Biochemist: The target is a restriction endonuclease from Flavobacterium, possibly just one domain of it: MKSNIQAHLPKQIIVETSSENLYIVDYKKINGGDVEVLEDEPDVNYVHLKNAEGVCVCFTGFKDNALEIEAGFYSQQCECVVFPESCIETDWVLFIECKYSKDLKTASDVKNGYPKKMIDQVVESVKYFRGREIIGSNKRVNGILAIPTLMEEFSAFMFSPDLFLEILLQHKVKIRATNSAIIKSEKRITI

The starting binder is a nanobody: QVQLQESGGGLVQAGGSLRLSCAASGSIDPIFRMGWYRQAPGKQREFVAISYSERERYAGSVKGRFTISRDNAKNTVYLQMNSLEPEDTAVYYCNVEIRGKKYWGQGTQVTVSA

Structure prediction before any mutation:
């Protein structure tokens, strides 16, 4: 996976870390910066990866227009991808999409297609990674839809379990709406 | 082995229409993207249109006149070319990407007379 990212997406920077807590922040939404993984708790809202076992993981954040299909034509993209440094086919992979909405009404705005757009950003990123052989074409992966500015109840209000089951069956992506995950090993992540 | 079969080229008067087809065969793997390129005499091959995941993109020179469509069941891509101009005269090439590899058709000639 790591070498395939470098071959197909040579501008991507891959960060390795084994910190017991990982804090993912989309600074593009805050100050025009990058999507980052931090080892110390930031003073802004974040996605929390709990890594008590100290698993060595790779993180790569997407800048704008990172997933090129053809010159000037780009896939929809999530914010980042996290995967074990071991890069074994049976290892988990996590795609993360996040939004910094301040209230549930804005986050649920169907006029802007907000809930569907977050799903599409994850699913299209996964399709891109499969289509370029960055991951196996049949590999099941994990996705997080995060709104770090909201409490966890946003998941039940914005999304249905039936929709997530349909995405798992159609696209082999286990999606959850949450602001956190638990890394258990290279083989197991709880979302 | 992947094979591409192009058809639908020919001679047409300015303002006319043509429909190009390209059928892909010989792969069990999903087609990542399908598209059309063209090369006029003495010029470099240029992008015309691409279909990816139910989305389409066109070169600025053909936008609004050309329409790409895709039949995934037949692994076939189409290019509907309307309001043809003499400047559209070129060899049109089908291109597909499967598992990170790009495959090209043999090309089909489109000639637009004044």
């Amino acid at each position: 996976m790591k070498s395939n990212i470098q071959a197909h997406l040579p501008k991507q920077i891959i960060v390795e870390t084994s910190s017991e807590n990982l804090y993912i922040v989309d600074y593009k939404k805050i100050n025009g910066g990058d999507v980052e993984v931090l080892e110390d708790e930031p003073d802004v809202n974040y996605v929390h990866l709990k890594n008590a076992e100290g698993v060595c993981v790779c993180f790569t954040g997407f800048k704008d227009n990172a997933l090129e299909i053809e010159a000037g034509f780009y896939s929809q993209q999530c914010e980042c991808v996290v995967f074990p440094e071991s890069c074994i086919e049976t290892d988990w992979v996590l795609f993360i999409e996040c939004k910094y909405s301040k209230d549930l009404k804005t986050a649920s705005d169907v006029k802007n297609g907000y809930p569907k757009k977050m799903i599409d950003q994850v699913v299209e990123s996964v399709k891109y990674f499969r289509g370029r052989e960055i991951i196996g074409s049949n590999k099941r992966v994990n996705g997080i839809l995060a709104i770090p500015t909201l409490m966890e109840e946003f998941s039940a209000f914005m999304f249905s379990p039936d929709l997530f089951l349909e995405i798992l069956l159609q696209h082999k992506v286990k999606i959850r709406a949450t602001n956190s995950a638990i890394i258990k090993s290279e083989k197991r992540i709880t979302i | 082995q992947v094979q591409l079969q192009e058809s639908g080229g020919g001679l047409v008067q300015a303002g006319g229409s043509l429909r190009l087809s390209c059928a892909a065969s010989g792969s069990i793997d999903p087609i990542f993207r399908m598209g059309w390129y063209r090369q006029a005499p003495g010029k470099q091959r240029e992008f015309v249109a691409i279909s990816y995941s139910e989305r389409e993109r066109y070169a600025g020179s053909v936008k609004g006149r050309f329409t790409i469509s895709r039949d995934n069941a037949k692994n076939t891509v189409y290019l509907q070319m309307n309001s043809l101009e003499p400047e559209d005269t070129a060899v049109y090439y089908c291109n597909v990407e499967i598992r990170g590899k790009k495959y090209w058709g043999q090309g089909t000639q489109v000639t637009v007379s004044a």

Where does it sit?

Structural biologist: Against a target loop, I69 to Q76, and a mostly helical stretch, E124 to E133. All structures and binding effects here are computed predictions, so experiments might show something different.

Biochemist: Could P30G boost the nanobody's binding?

Structural biologist: No, predicted binding stays level. P30, in CDR1, has no consistent contact with the target, and glycine only grazes target G131, so little changes at the interface. The starting design remains the current lead.

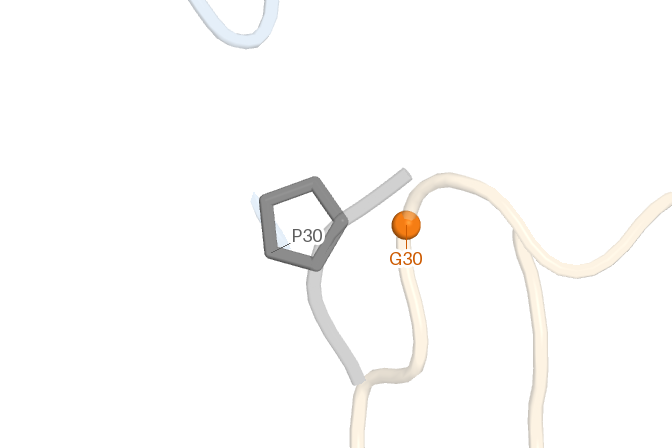
P30G is shown with the old side chain gray and the new one orange; target residues, blue in close-ups, are too distant to appear here. In every panel, a dashed line is a polar contact in that particular model; the text counts only contacts that most of the models share.

Biochemist: What is your best estimate for F32L: does it strengthen, weaken or preserve binding?

Structural biologist: Weakens it greatly, by this estimate. F32, in CDR1, rests against target Y128, G131 and R132. The smaller leucine may cover that patch poorly, but the variant can't be placed reliably, so its contacts are unknown.

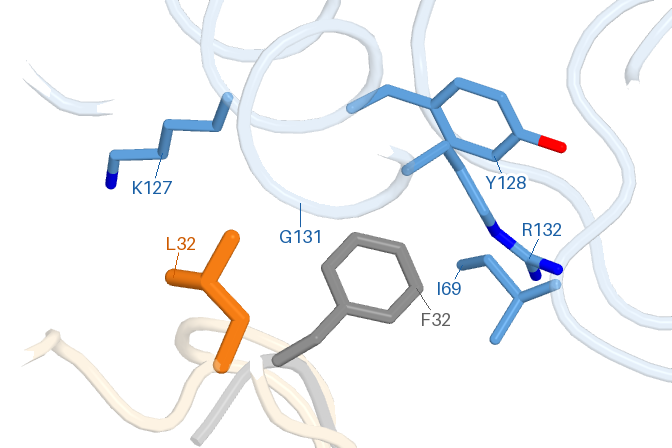
F32L is shown with target I69, K127, Y128, G131 and R132.

Biochemist: Describe the predicted effect of R57Y.

Structural biologist: Improvement. In CDR2, R57 hydrogen-bonds to the backbone of target G72 and lies against G72 and F73. Tyrosine meets target I69 and F73 instead, and its ring probably suits those hydrophobic side chains better. Binder F47 also gains contact with F73, while binder I50 and Y52 lose it, and I50 leaves target E70. This variant becomes the current lead.

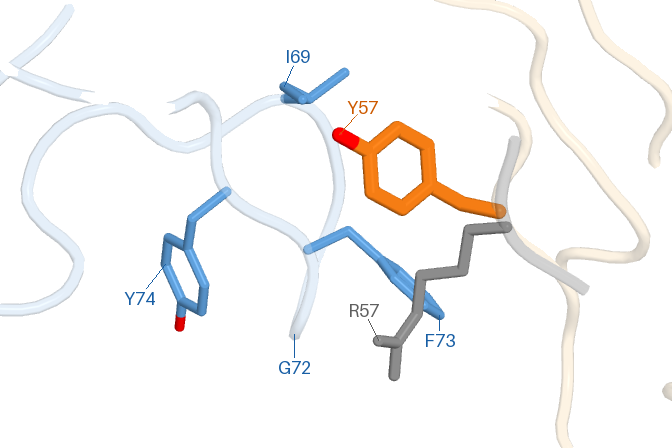
R57Y is shown with target I69, G72, F73 and Y74.

Biochemist: Does the E97Y variant bind more tightly than the current lead?

Structural biologist: No, predicted binding is weaker. E97, in CDR3, forms a salt bridge with target R132. Tyrosine still touches that arginine and hydrogen-bonds to it, but apparently can't replace the negative charge. Binder F32 also loses contact with R132.

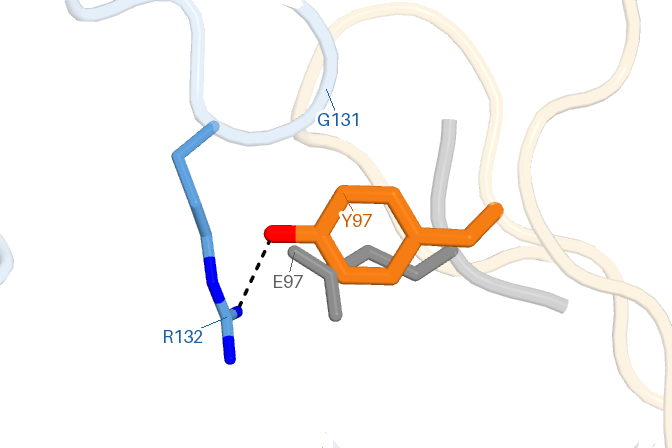
E97Y is shown with target G131 and R132.

Biochemist: Could R99G boost binding?

Structural biologist: No, it is expected to stay level. R99, in CDR3, leans on target E133, which glycine hardly reaches. Binder D29 also ends up near E133, bringing like charges together, yet neither change seems costly.

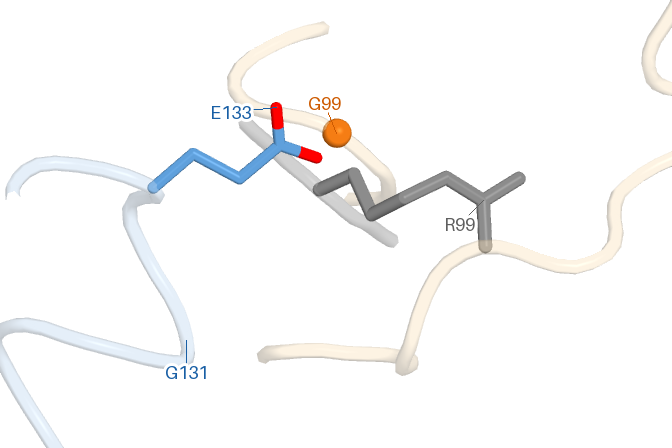
R99G is shown with target G131 and E133.

Biochemist: Does R55L strengthen, weaken or preserve binding?

Structural biologist: Weakens it, by this estimate. R55, in CDR2, lies against target Q76, whereas leucine finds no lasting partner. The hydrogen bond from binder S53 to target E124 disappears too. These polar surroundings may suit a hydrophobic side chain poorly.

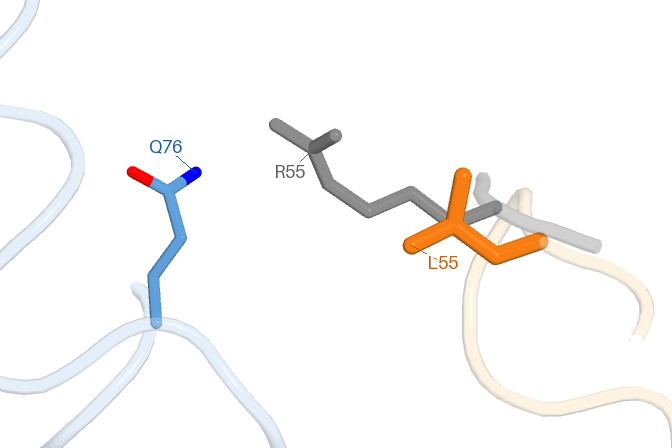
R55L is shown with target Q76.

Biochemist: What effect is predicted for F32W?

Structural biologist: None. Tryptophan covers target Y128, G131 and R132 just as phenylalanine does, suggesting that a larger ring fits but adds little. Binder R99 gains a salt bridge to target E133, but the current lead stands.

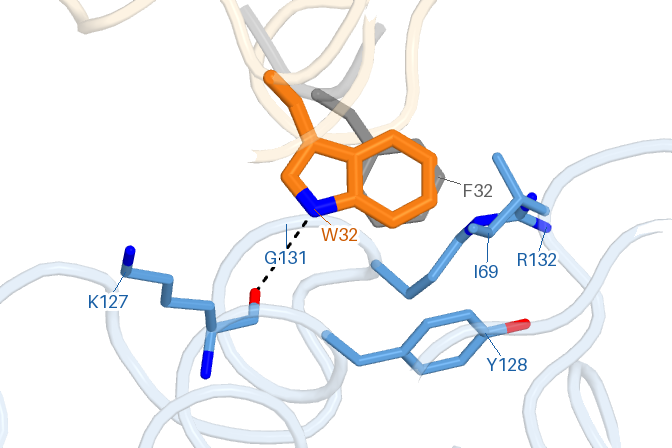
F32W is shown with target I69, K127, Y128, G131 and R132.

Biochemist: Does Y52L bind more tightly than the current lead?

Structural biologist: No, modelled binding is far weaker. Y52, in CDR2, sits against target I69 and S75. Its broad ring and hydroxyl may suit that partly polar surface, though the leucine variant yields no trustworthy arrangement to compare.

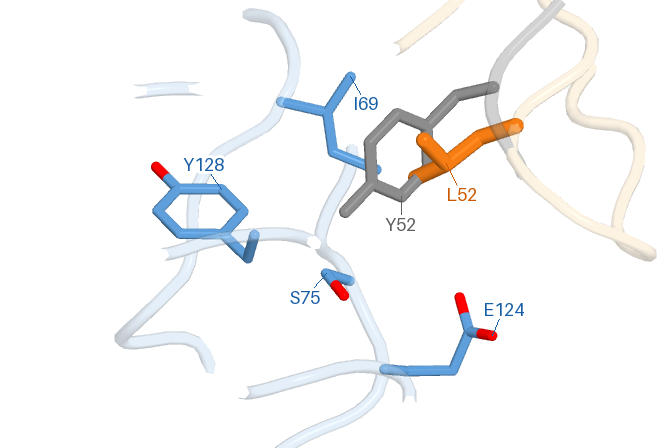
Y52L is shown with target I69, S75, E124 and Y128.

Biochemist: Could R99K improve binding?

Structural biologist: No, predicted binding holds steady. Lysine keeps arginine's contact with target E133 and adds a salt bridge to it. Since glycine fares similarly, this position probably contributes little.

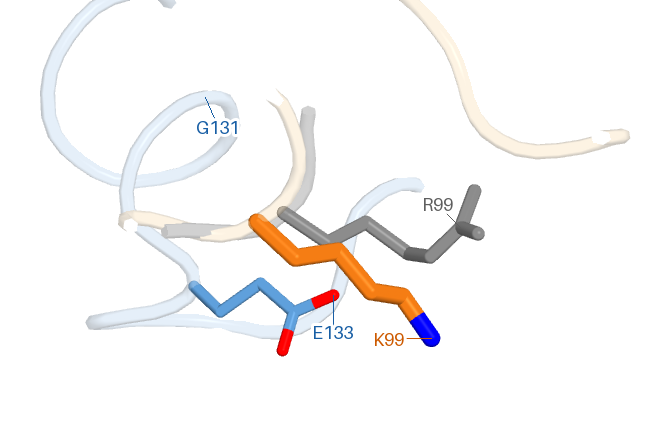
R99K is shown with target G131 and E133.

Biochemist: What is your estimate for F32L, now with R57Y in place?

Structural biologist: It preserves binding, by this estimate. Leucine gives up target Y128, G131 and R132 for K127. Binder S53 gains a hydrogen bond to K127, and binder G100 forms a backbone-to-backbone one with G131, while binder Y52 loses target S75. The new bonds may offset the losses. Given its earlier large penalty, this mutation's effect seems to depend on the rest of the binder. The current lead keeps F32.

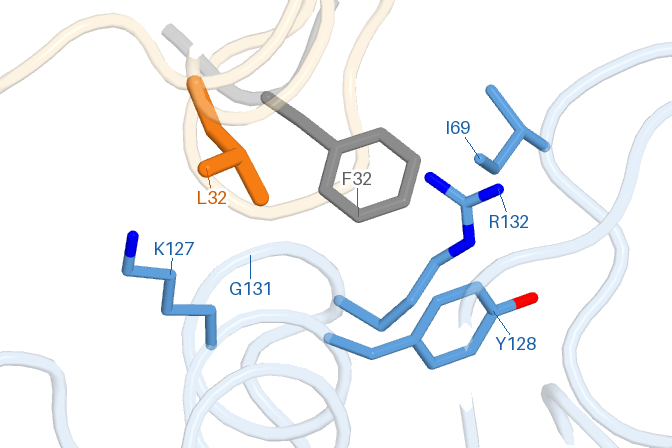
F32L is shown with target I69, K127, Y128, G131 and R132.

Biochemist: Give me a verdict on the predicted consequence of R33A.

Structural biologist: None. R33, in CDR1, makes a salt bridge with target E70 and a hydrogen bond to the backbone of I69. Alanine loses both. Perhaps those bonds only just repay the cost of stripping water from arginine.

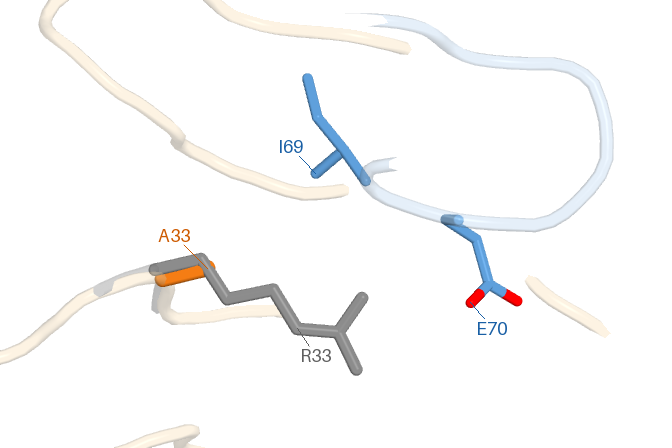
R33A is shown with target I69 and E70.

Biochemist: Is R55H a tighter binder than the current lead?

Structural biologist: No, computed binding is essentially unchanged. Arginine's contact with target Q76 gives way to light touches on Q76 and E124. Unlike leucine, histidine is polar and leaves binder S53's hydrogen bond intact, which may be why it is tolerated.

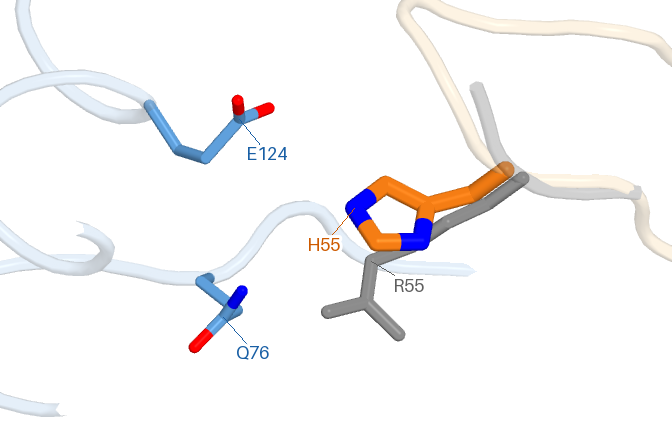
R55H is shown with target Q76 and E124.

Biochemist: Could S53K boost binding?

Structural biologist: No, it is predicted to reduce binding. S53, in CDR2, hydrogen-bonds to target E124. The longer lysine loses that bond and lies against target K127, where like charges may repel. A salt bridge appears between binder R99 and target E133, apparently without making up the loss.

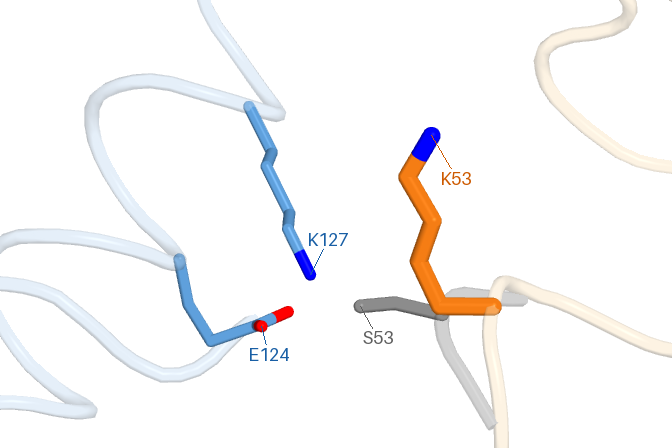
S53K is shown with target E124 and K127.

Biochemist: Would you expect R33Y to strengthen, weaken or preserve binding?

Structural biologist: Strengthen it, by this estimate. Tyrosine trades arginine's polar bonds for packing against the same target residues, I69 and E70. Binder P30 now meets target E133, and binder F47 reaches target A71. Since alanine makes no difference, the gain probably comes from added packing rather than from removing the charge. This variant, which retains R57Y, becomes the current lead.

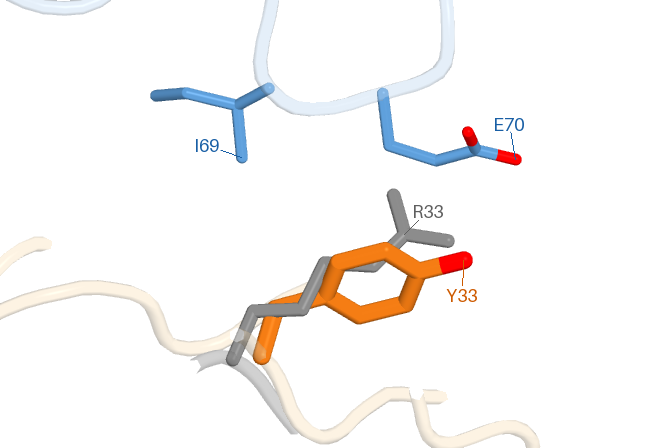
R33Y is shown with target I69 and E70.

Biochemist: Sum up the prediction for E97L.

Structural biologist: Decline. Leucine loses the salt bridge to target R132 and only brushes G131 and R132. Binder F32 loses target I69 and R132, and binder P30 loses target E133, although binder Y37 gains packing against target E70 and binder S53 bonds to target K127. As with tyrosine here, the missing charge is a plausible cause.

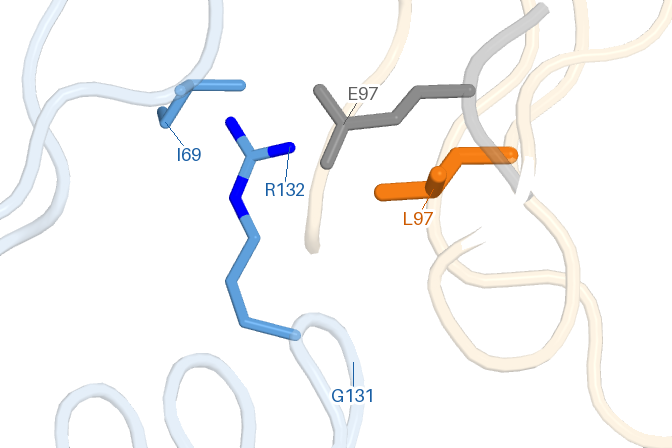
E97L is shown with target I69, G131 and R132.

Biochemist: Does F32S bind more tightly than the current lead?

Structural biologist: No, predicted binding is much weaker. F32 here spans target I69, Y128, G131 and R132, while serine merely skims G131, probably leaving that patch uncovered. Binder P30 also loses target E133. New contacts from binder Y37, S53 and E97 to target E70, K127 and R132, respectively, don't appear to compensate.

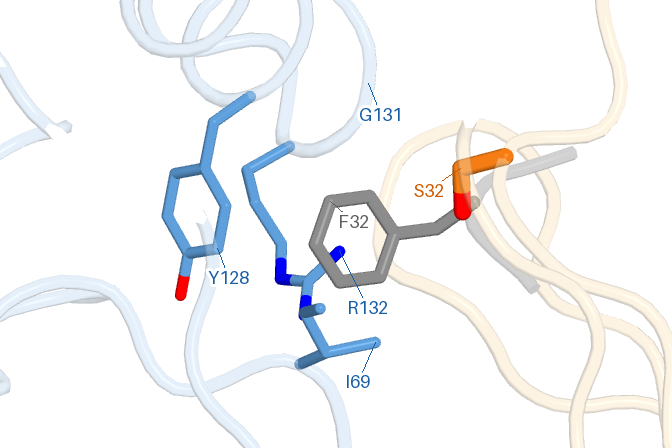
F32S is shown with target I69, Y128, G131 and R132.

Biochemist: Which design comes out best overall?

Structural biologist: R33Y+R57Y, which is predicted to bind far better than the start, with moderate confidence in its modelled interface. Its sequence is: QVQLQESGGGLVQAGGSLRLSCAASGSIDPIFYMGWYRQAPGKQREFVAISYSEREYYAGSVKGRFTISRDNAKNTVYLQMNSLEPEDTAVYYCNVEIRGKKYWGQGTQVTVSA

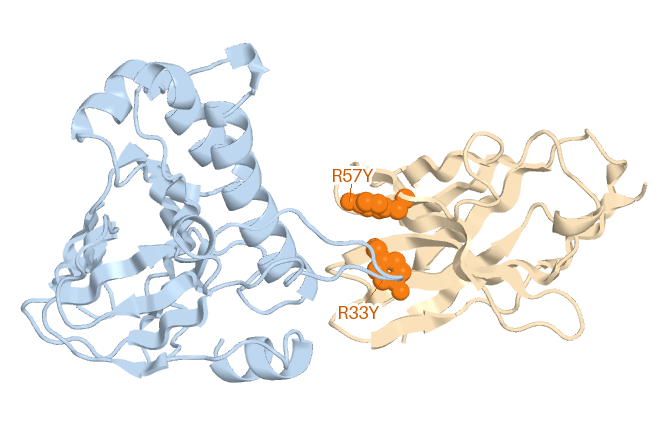
The whole final complex is shown with the target pale blue, the binder pale orange and the R33Y+R57Y side chains as orange spheres.

Biochemist: So what does this target want from a binder?

Structural biologist: The predictions favor tyrosines at binder positions 33, 52 and 57, gathered around target I69 and reaching E70, S75 and F73. On the helical side, they favor an aromatic ring at binder position 32 against target Y128, G131 and R132, a small hydrogen-bonding residue at 53 for target E124, and a negative charge at 97 for target R132. Binder position 55 seems to prefer a polar residue, while 30 and 99 tolerate the mutations tried.

They argue against serine at 32, leucine at 52 or 55, lysine at 53 and losing the charge at 97. Leucine at 32 is risky, tolerated here only alongside R57Y.